Client: What is the target, and where does the binder sit?

Consultant: It is the thiosulfate sulfurtransferase GlpE from Eubacteriales. The site is mostly helical, with a nonpolar patch bordered by polar residues and several lysines.

Client: Here is the target sequence: MSITSLNSNTVKLMIEENQFDLIIDLRTEDNYEKGHLQGAINIPINQIPDKIDFLNSYKDKKILLYCGIGSQSKSACKVLALNGFEYLYSLYKGIKDYKYSLEY

And here is the starting binder: ENIIEVFRSIAEDFLEDFEEVLKEEHSGNKEEIIELIEQDFKEIMELFLKTFGADEEDYYAFEKLLDEFFEEMKDSVERKEQ

Co-folded model of the target and the binder:
Amino acid sequence: MSITSLNSNTVKLMIEENQFDLIIDLRTEDNYEKGHLQGAINIPINQIPDKIDFLNSYKDKKILLYCGIGSQSKSACKVLALNGFEYLYSLYKGIKDYKYSLEY
Amino acid sequence: ENIIEVFRSIAEDFLEDFEEVLKEEHSGNKEEIIELIEQDFKEIMELFLKTFGADEEDYYAFEKLLDEFFEEMKDSVERKEQ
């Protein structure tokens, strides 16, 4: 299993190359609707336990998790790694420091 | 392996991020920053406990780590004030 913290530029390039199988925005729905990474789905962090069955189908896939400032997504990666998730990525310093275009 | 040690490493990550924010912050709103980080850490604790089906021993161990985390945050603020 691996957990990799990626900077904003690397995340942008990997999104453009379709290298993530799943991109999860851990923020509130309100924040997600105000702008999110291209291709991201919204699973607020407090709902992750309720979505475990869905997430379990991605245990061997590449998953990017991000939050507002980066602390929660790094920790969420550690929680998922303990549940057998193999390829986990987090956005260093969160979407707050992401300099590229967002989806709405 | 040890769930408690993984949670301790999570707390250390939060402390590292907190110290970076303190280094960049010059205003007198440190209490608001502490409250926000405290809330974020509690949300991670709840995720951890719900995901692993925590028992009574797990709750006790996590409460101790939570106390350690808040004491370290208070110590960091005091060091920056000097």
């Amino acid at each position: 299993m691996s957990i990799t913290s990626l900077n904003s530029n690397t995340v942008k390039l990997m999104i453009e190359e379709n290298q993530f199988d799943l991109i999860i925005d851990l923020r509130t729905e309100d924040n997600y609707e105000k702008g999110h990474l291209q291709g991201a789905i919204n699973i607020p962090i407090n709902q992750i336990p309720d979505k475990i069955d869905f997430l379990n189908s991605y245990k061997d896939k590449k998953i990017l998790l991000y939050c507002g400032i980066g602390s929660q997504s790094k920790s969420a990666c550690k929680v998922l790694a303990l549940n057998g998730f193999e390829y986990l990525y987090s956005l260093y310093k969160g979407i707050k420091d992401y300099k590229y275009s967002l989806e709405y | 392996e040890n769930i408690i040690e993984v949670f301790r490493s999570i707390a250390e990550d939060f402390l590292e991020d907190f110290e970076e924010v303190l280094k960049e912050e010059h205003s007198g709103n440190k209490e608001e920053i502490i409250e926000l980080i405290e809330q974020d850490f509690k949300e991670i604790m709840e995720l951890f406990l719900k995901t692993f089906g925590a028992d009574e021993e797990d709750y006790y161990a996590f409460e101790k780590l939570l106390d350690e985390f808040f004491e370290e945050m208070k110590d960091s603020v005091e060091r920056k004030e000097q």

How do they meet?

Consultant: Binder helix 1 runs past the target's S71, K74, K78 and L82, while helix 2 covers its I45, P49, Q72 and V79. All structures and binding effects here are presumably sensible estimates from structure prediction, not measurements. Each mutant is built on and compared with the template, the best design so far.

Client: Take S9Q with K50I. Binder S9 hydrogen-bonds to target K78, and K50 rests on target P49.

Consultant: Predicted binding is weaker, so the template stays. No reliable pose emerges. Losing the hydrogen bond or the lysine's charge could be responsible.

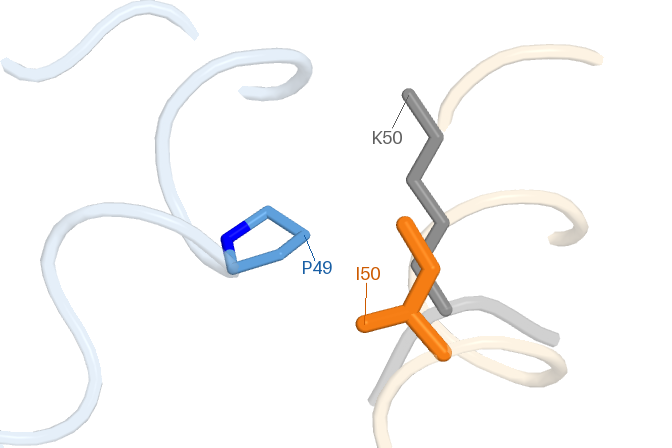
K50I near target P49, with the old side chain gray, the new one orange and target residues blue. In every panel, a dashed line is a polar contact in that particular model; the text counts only contacts that most of the models share.

Client: What about V6H and I44V? V6 touches target L82, and I44 touches I45, Q72 and S75.

Consultant: This mutant is expected to be a stronger binder and becomes the template. H6 keeps L82, while V44 keeps Q72 and S75, and binder E43 now meets I45. Binder D17 trades its S71 hydrogen bond for a salt bridge with K74, and E24 pairs with K93. The smaller valine may let the helices settle differently, though neither mutation is tested alone.

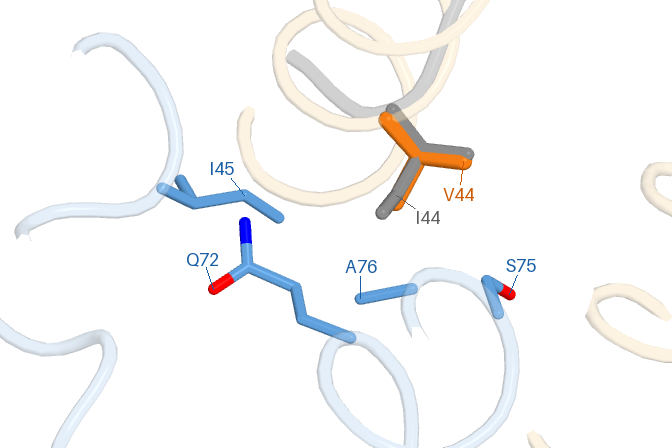
I44V with target I45, Q72, S75 and A76.

Client: Next, E24L, D40E and L47Q. E24 pairs with target K93, D40 packs against Q72 with a backbone hydrogen bond, and L47 nestles among I45, I48, P49, A76 and V79.

Consultant: Predicted binding is far weaker, and the binder cannot be placed with confidence. A polar amide probably suits that greasy pocket poorly, and leucine cannot form the K93 salt bridge.

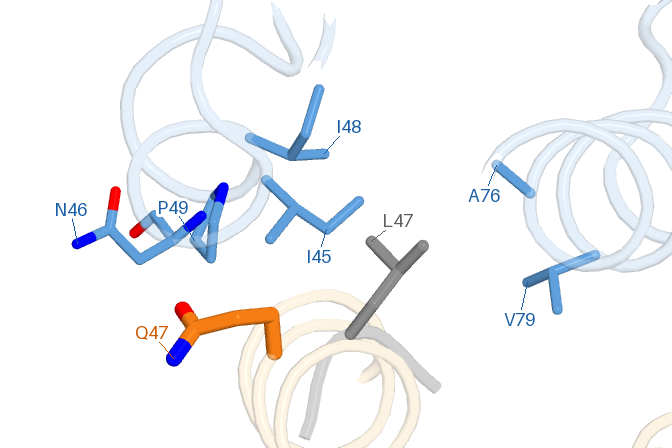
L47Q amid target I45, I48, P49, A76 and V79.

Client: And F14L, E43M and V44F? F14 lies against target S71, E43 touches I45 and hydrogen-bonds to Q72, and V44 contacts Q72 and S75.

Consultant: We expect a weaker binder, with no dependable pose. Phenylalanine may crowd position 44, and methionine gives up glutamate's hydrogen bonding, but the causes cannot be separated.

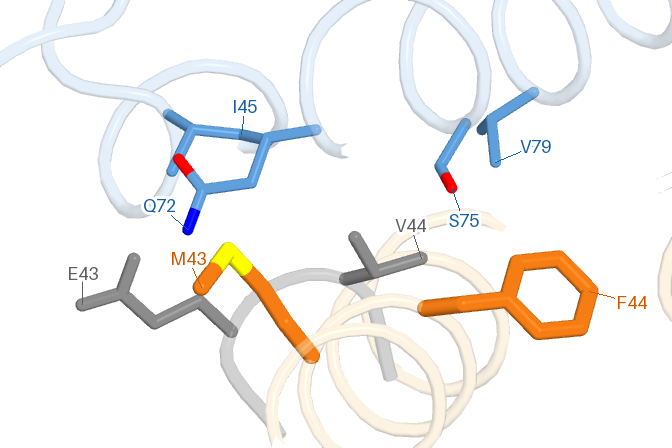
E43M and V44F beside target I45, Q72, S75 and V79.

Client: How about D13A, E43K and F52L? D13 forms a salt bridge with target K78, E43 meets I45 and Q72, and F52 touches L82.

Consultant: That is expected to be a far weaker binder, and its placement is uncertain. Removing two acids and adding a lysine plausibly works against a lysine-rich site. F52L's share is unknown.

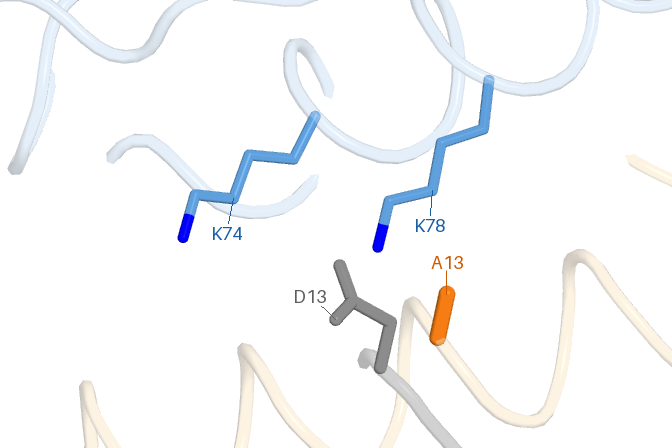
D13A facing target K74 and K78.

Client: What does D40K do alone? D40 has that packing and backbone hydrogen bond with target Q72.

Consultant: Predicted binding is weaker. K40 keeps both interactions, so the local contacts do not explain it. On helix 1, D13 gains target K74 and D17 regains S71, but I10 leaves K78, and the D17–K74 and E24–K93 salt bridges disappear. Those distant losses may be the cost.

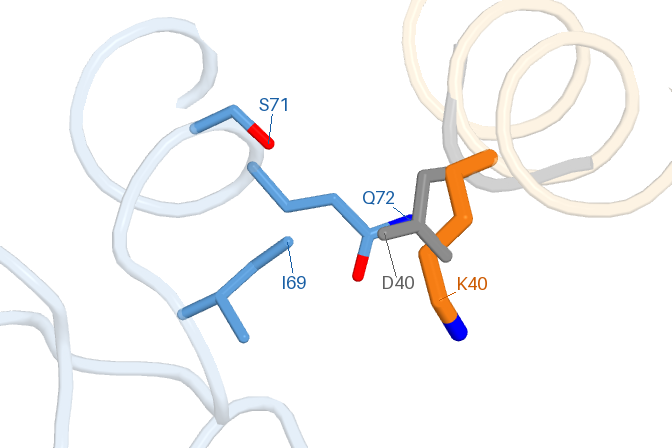
D40K near target I69, S71 and Q72.

Client: And I10Y, where the isoleucine leans on target K78?

Consultant: It is expected to be a weaker binder, with no trustworthy pose. Tyrosine may be too bulky for a spot that fits a medium-sized nonpolar side chain.

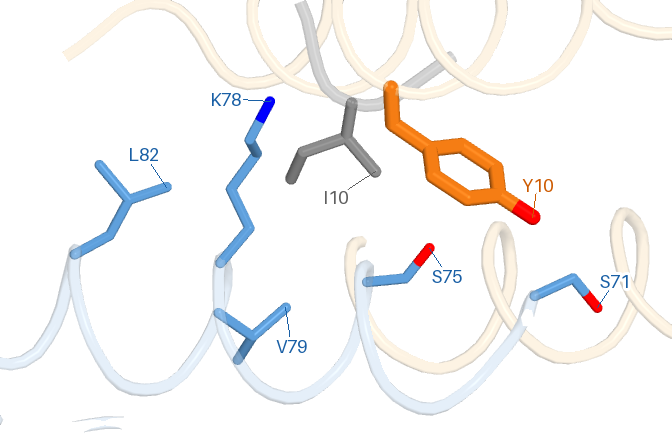
I10Y with target S71, S75, K78, V79 and L82.

Client: Now H6W, D13Q and E24R. H6 touches target L82, while D13 and E24 pair with K78 and K93.

Consultant: Predicted binding is much weaker, and no convincing complex forms. Both acids are gone, and arginine could repel K93. The large tryptophan may contribute too.

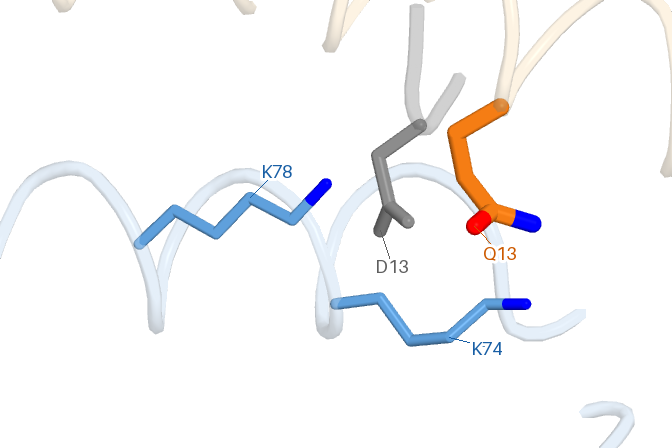
D13Q opposite target K74 and K78.

Client: What of F14A with E43D? F14 covers target S71, and E43 reaches I45 and Q72.

Consultant: The prediction is a far weaker binder whose position is unresolved. Both side chains shrink: alanine probably leaves a gap, and aspartate, despite keeping the charge, may fall short of Q72.

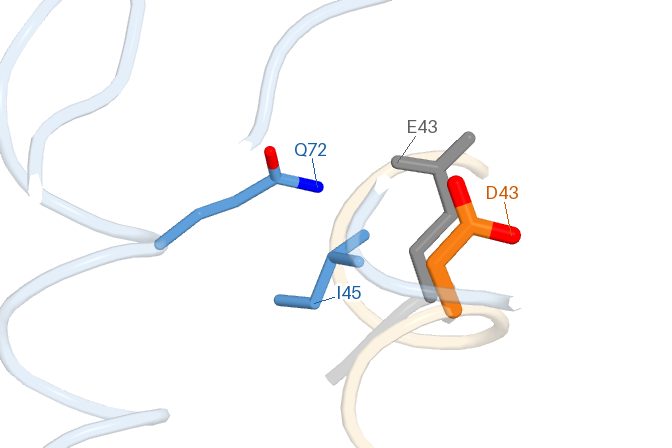
E43D near target I45 and Q72.

Client: Then T51V, at a threonine that sits on target V79?

Consultant: Predicted binding is stronger, and this becomes the template. V51 keeps V79 and adds N83. Valine has nearly threonine's shape, with a methyl replacing the hydroxyl, which likely suits this nonpolar surface better.

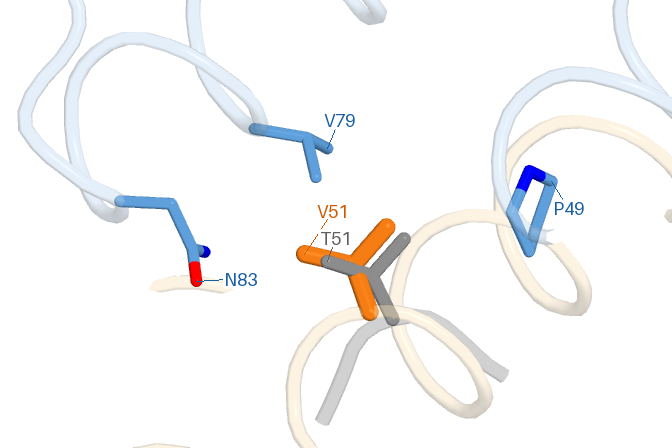
T51V with target P49, V79 and N83.

Client: And K50L, replacing the lysine on target P49?

Consultant: This is expected to be a much weaker binder, lacking a credible pose. Together with the earlier isoleucine mutant, it suggests that position 50 needs more than nonpolar packing. A long, positive side chain may matter because target D50 lies nearby.

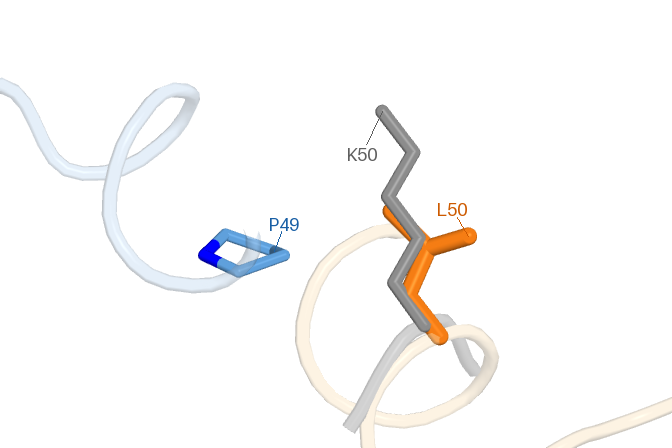
K50L beside target P49.

Client: Consider F18E, D40K and K50R. F18 has no consistent target contact, D40 holds Q72, and K50 touches P49.

Consultant: Here predicted binding is stronger, so all three enter the template. E18 packs against and hydrogen-bonds to target S71, K40 keeps Q72, and R50 adds a salt bridge with target D50 while retaining P49. Since D40K alone was unfavorable, the new contacts at 18 and 50 are the likelier source of the gain.

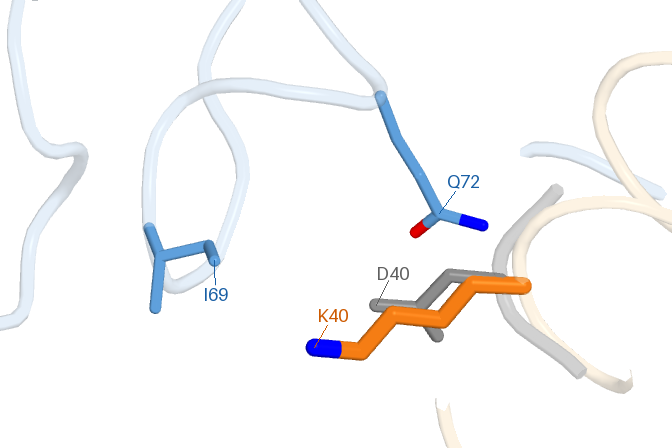
D40K with target I69 and Q72.

Client: What about D17Y and F52E? D17 pairs with target K74, and F52 rests on L82.

Consultant: Predicted binding is far weaker, and the binder adopts a different pose. Y17 finds no lasting partner, while E52 touches and hydrogen-bonds to target N46. Losing a salt bridge and putting a charge on the nonpolar patch probably undermine the original arrangement.

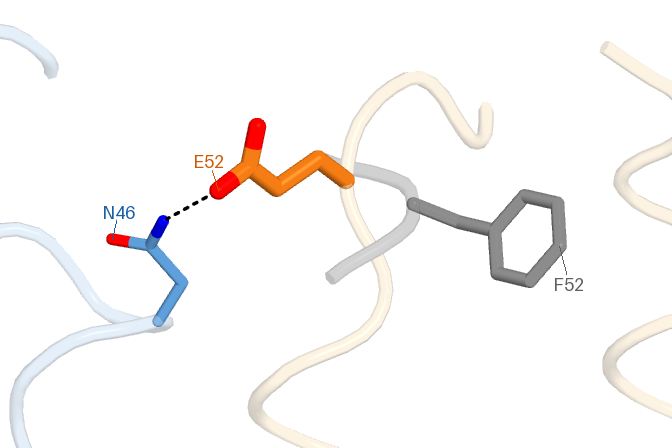
F52E near target N46, with the old binder laid onto the new pose.

Client: Next are D17S, E43Q and R50K. D17 pairs with target K74, E43 meets I45 and Q72, and R50 contacts P49 and D50.

Consultant: We expect a weaker binder. Q43 preserves the glutamate's contacts, and binder V21 gains target I69. However, S17 only grazes S71 and K50 keeps just P49, so the two missing salt bridges are the likely explanation.

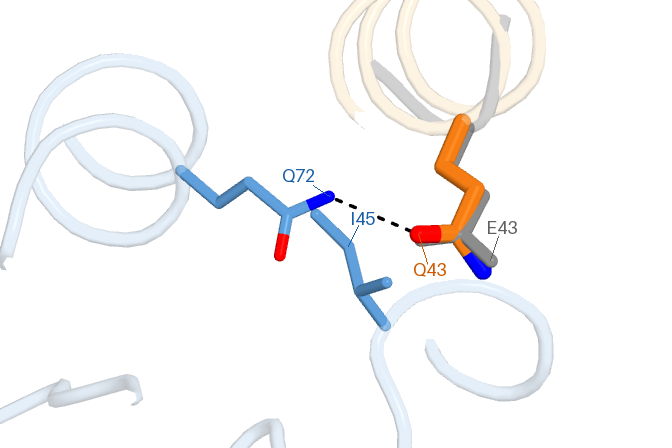
E43Q beside target I45 and Q72.

Client: And V21Y, F52L and A54V? V21 only brushes target I69, F52 touches L82, and A54, in a loop, has no regular contact.

Consultant: This mutant is expected to be a stronger binder and takes over as template. Y21 packs against I69 and K96, L52 against L82 and N83, and binder V51 now also reaches P49 and I52. V54 stays clear of the target. Broader packing at both ends of the interface probably helps, though no single mutation can be credited. Evidently F52L, seen earlier alongside D13A and E43K, can be accommodated.

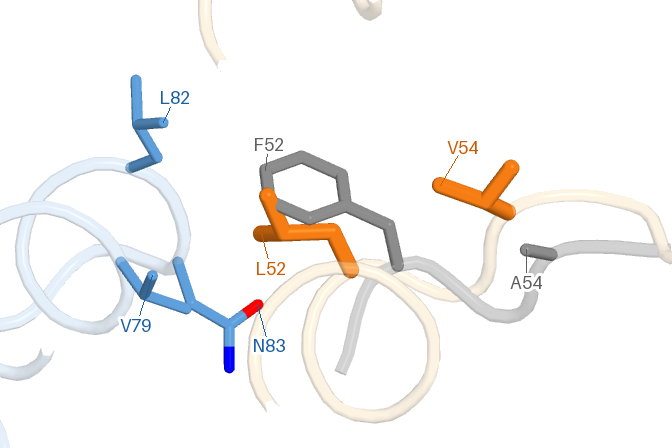
F52L and A54V near target V79, L82 and N83.

Client: How do L15V, D17L and E43L fare? L15 makes no steady contact, D17 touches target S71 and pairs with K74, and E43 meets I45 and Q72.

Consultant: Predicted binding is much weaker. V15 remains off the interface, L17 packs on S71 and K74, and L43 keeps I45. The salt bridge and the Q72 hydrogen bond are lost, suggesting that packing cannot substitute for these polar interactions.

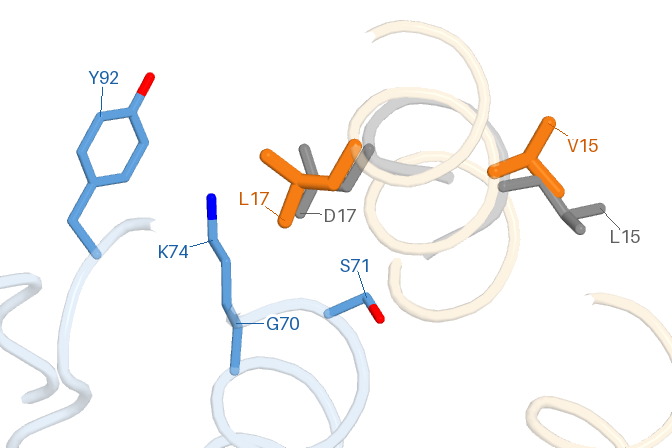
D17L and L15V with target G70, S71, K74 and Y92.

Client: What about I10T with L47F? I10 lies on target S75 and K78, and L47 fills the pocket of I45, I48, P49, A76 and V79.

Consultant: It is expected to be a far weaker binder. T10 scarcely reaches S75, while F47 keeps the pocket contacts and adds L80. Binder R50 gains a hydrogen bond to the N46 backbone and L52 gains V79, but V51 loses I52. Lost packing at 10 or crowding at 47 may outweigh the additions.

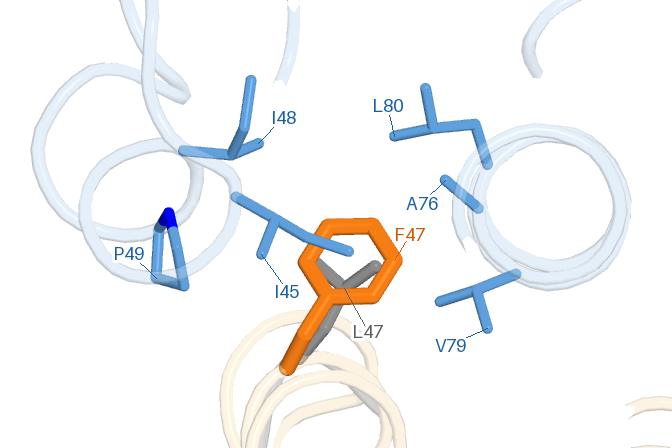
L47F amid target I45, I48, P49, A76, V79 and L80.

Client: Which design comes out best overall?

Consultant: The template carrying V6H, F18E, V21Y, D40K, I44V, K50R, T51V, F52L and A54V. Its predicted binding is far stronger than the starting design's, and its interface is modelled with confidence.

Its sequence is: ENIIEHFRSIAEDFLEDEEEYLKEEHSGNKEEIIELIEQKFKEVMELFLRVLGVDEEDYYAFEKLLDEFFEEMKDSVERKEQ

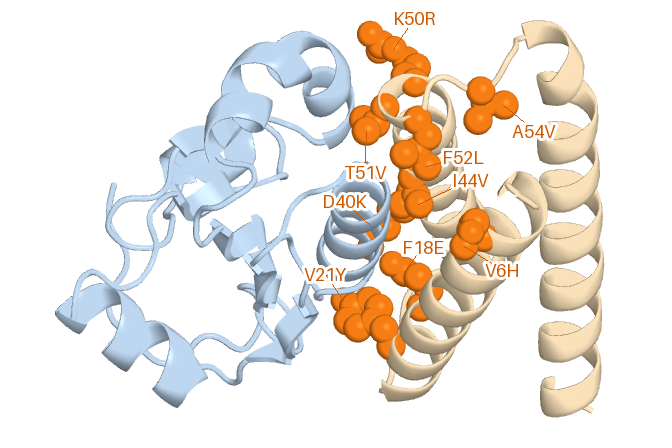
The final complex, with the target pale blue, the binder pale orange and side chains that differ from the start as orange spheres.

Client: So what does this target want from a binder?

Consultant: The predictions favor a core of modestly sized nonpolar side chains: binder L47 in the pocket between target I45 and V79, V44 against Q72 and S75, V51 and L52 toward V79, L82 and N83, and I10 against S75 and K78. Aromatics fit where F14 meets S71, Y21 meets I69 and K96, and F48 meets V79.

Around that core, they favor complementary charges and hydrogen bonds. Binder D13, D17, E20 and E24 face target K78, K74 and K93, while R50 pairs with target D50. E18 and E43 hydrogen-bond to S71 and Q72.

They disfavor removing the acids that face the lysines, placing a branched nonpolar residue at 50, putting polar groups into the core, or forcing aromatics into positions 10, 44 and 47. The clearest evidence is for valine at 51 and against tyrosine at 10 and leucine at 50, since those mutations are tested singly. Most of the rest is inferred from combinations.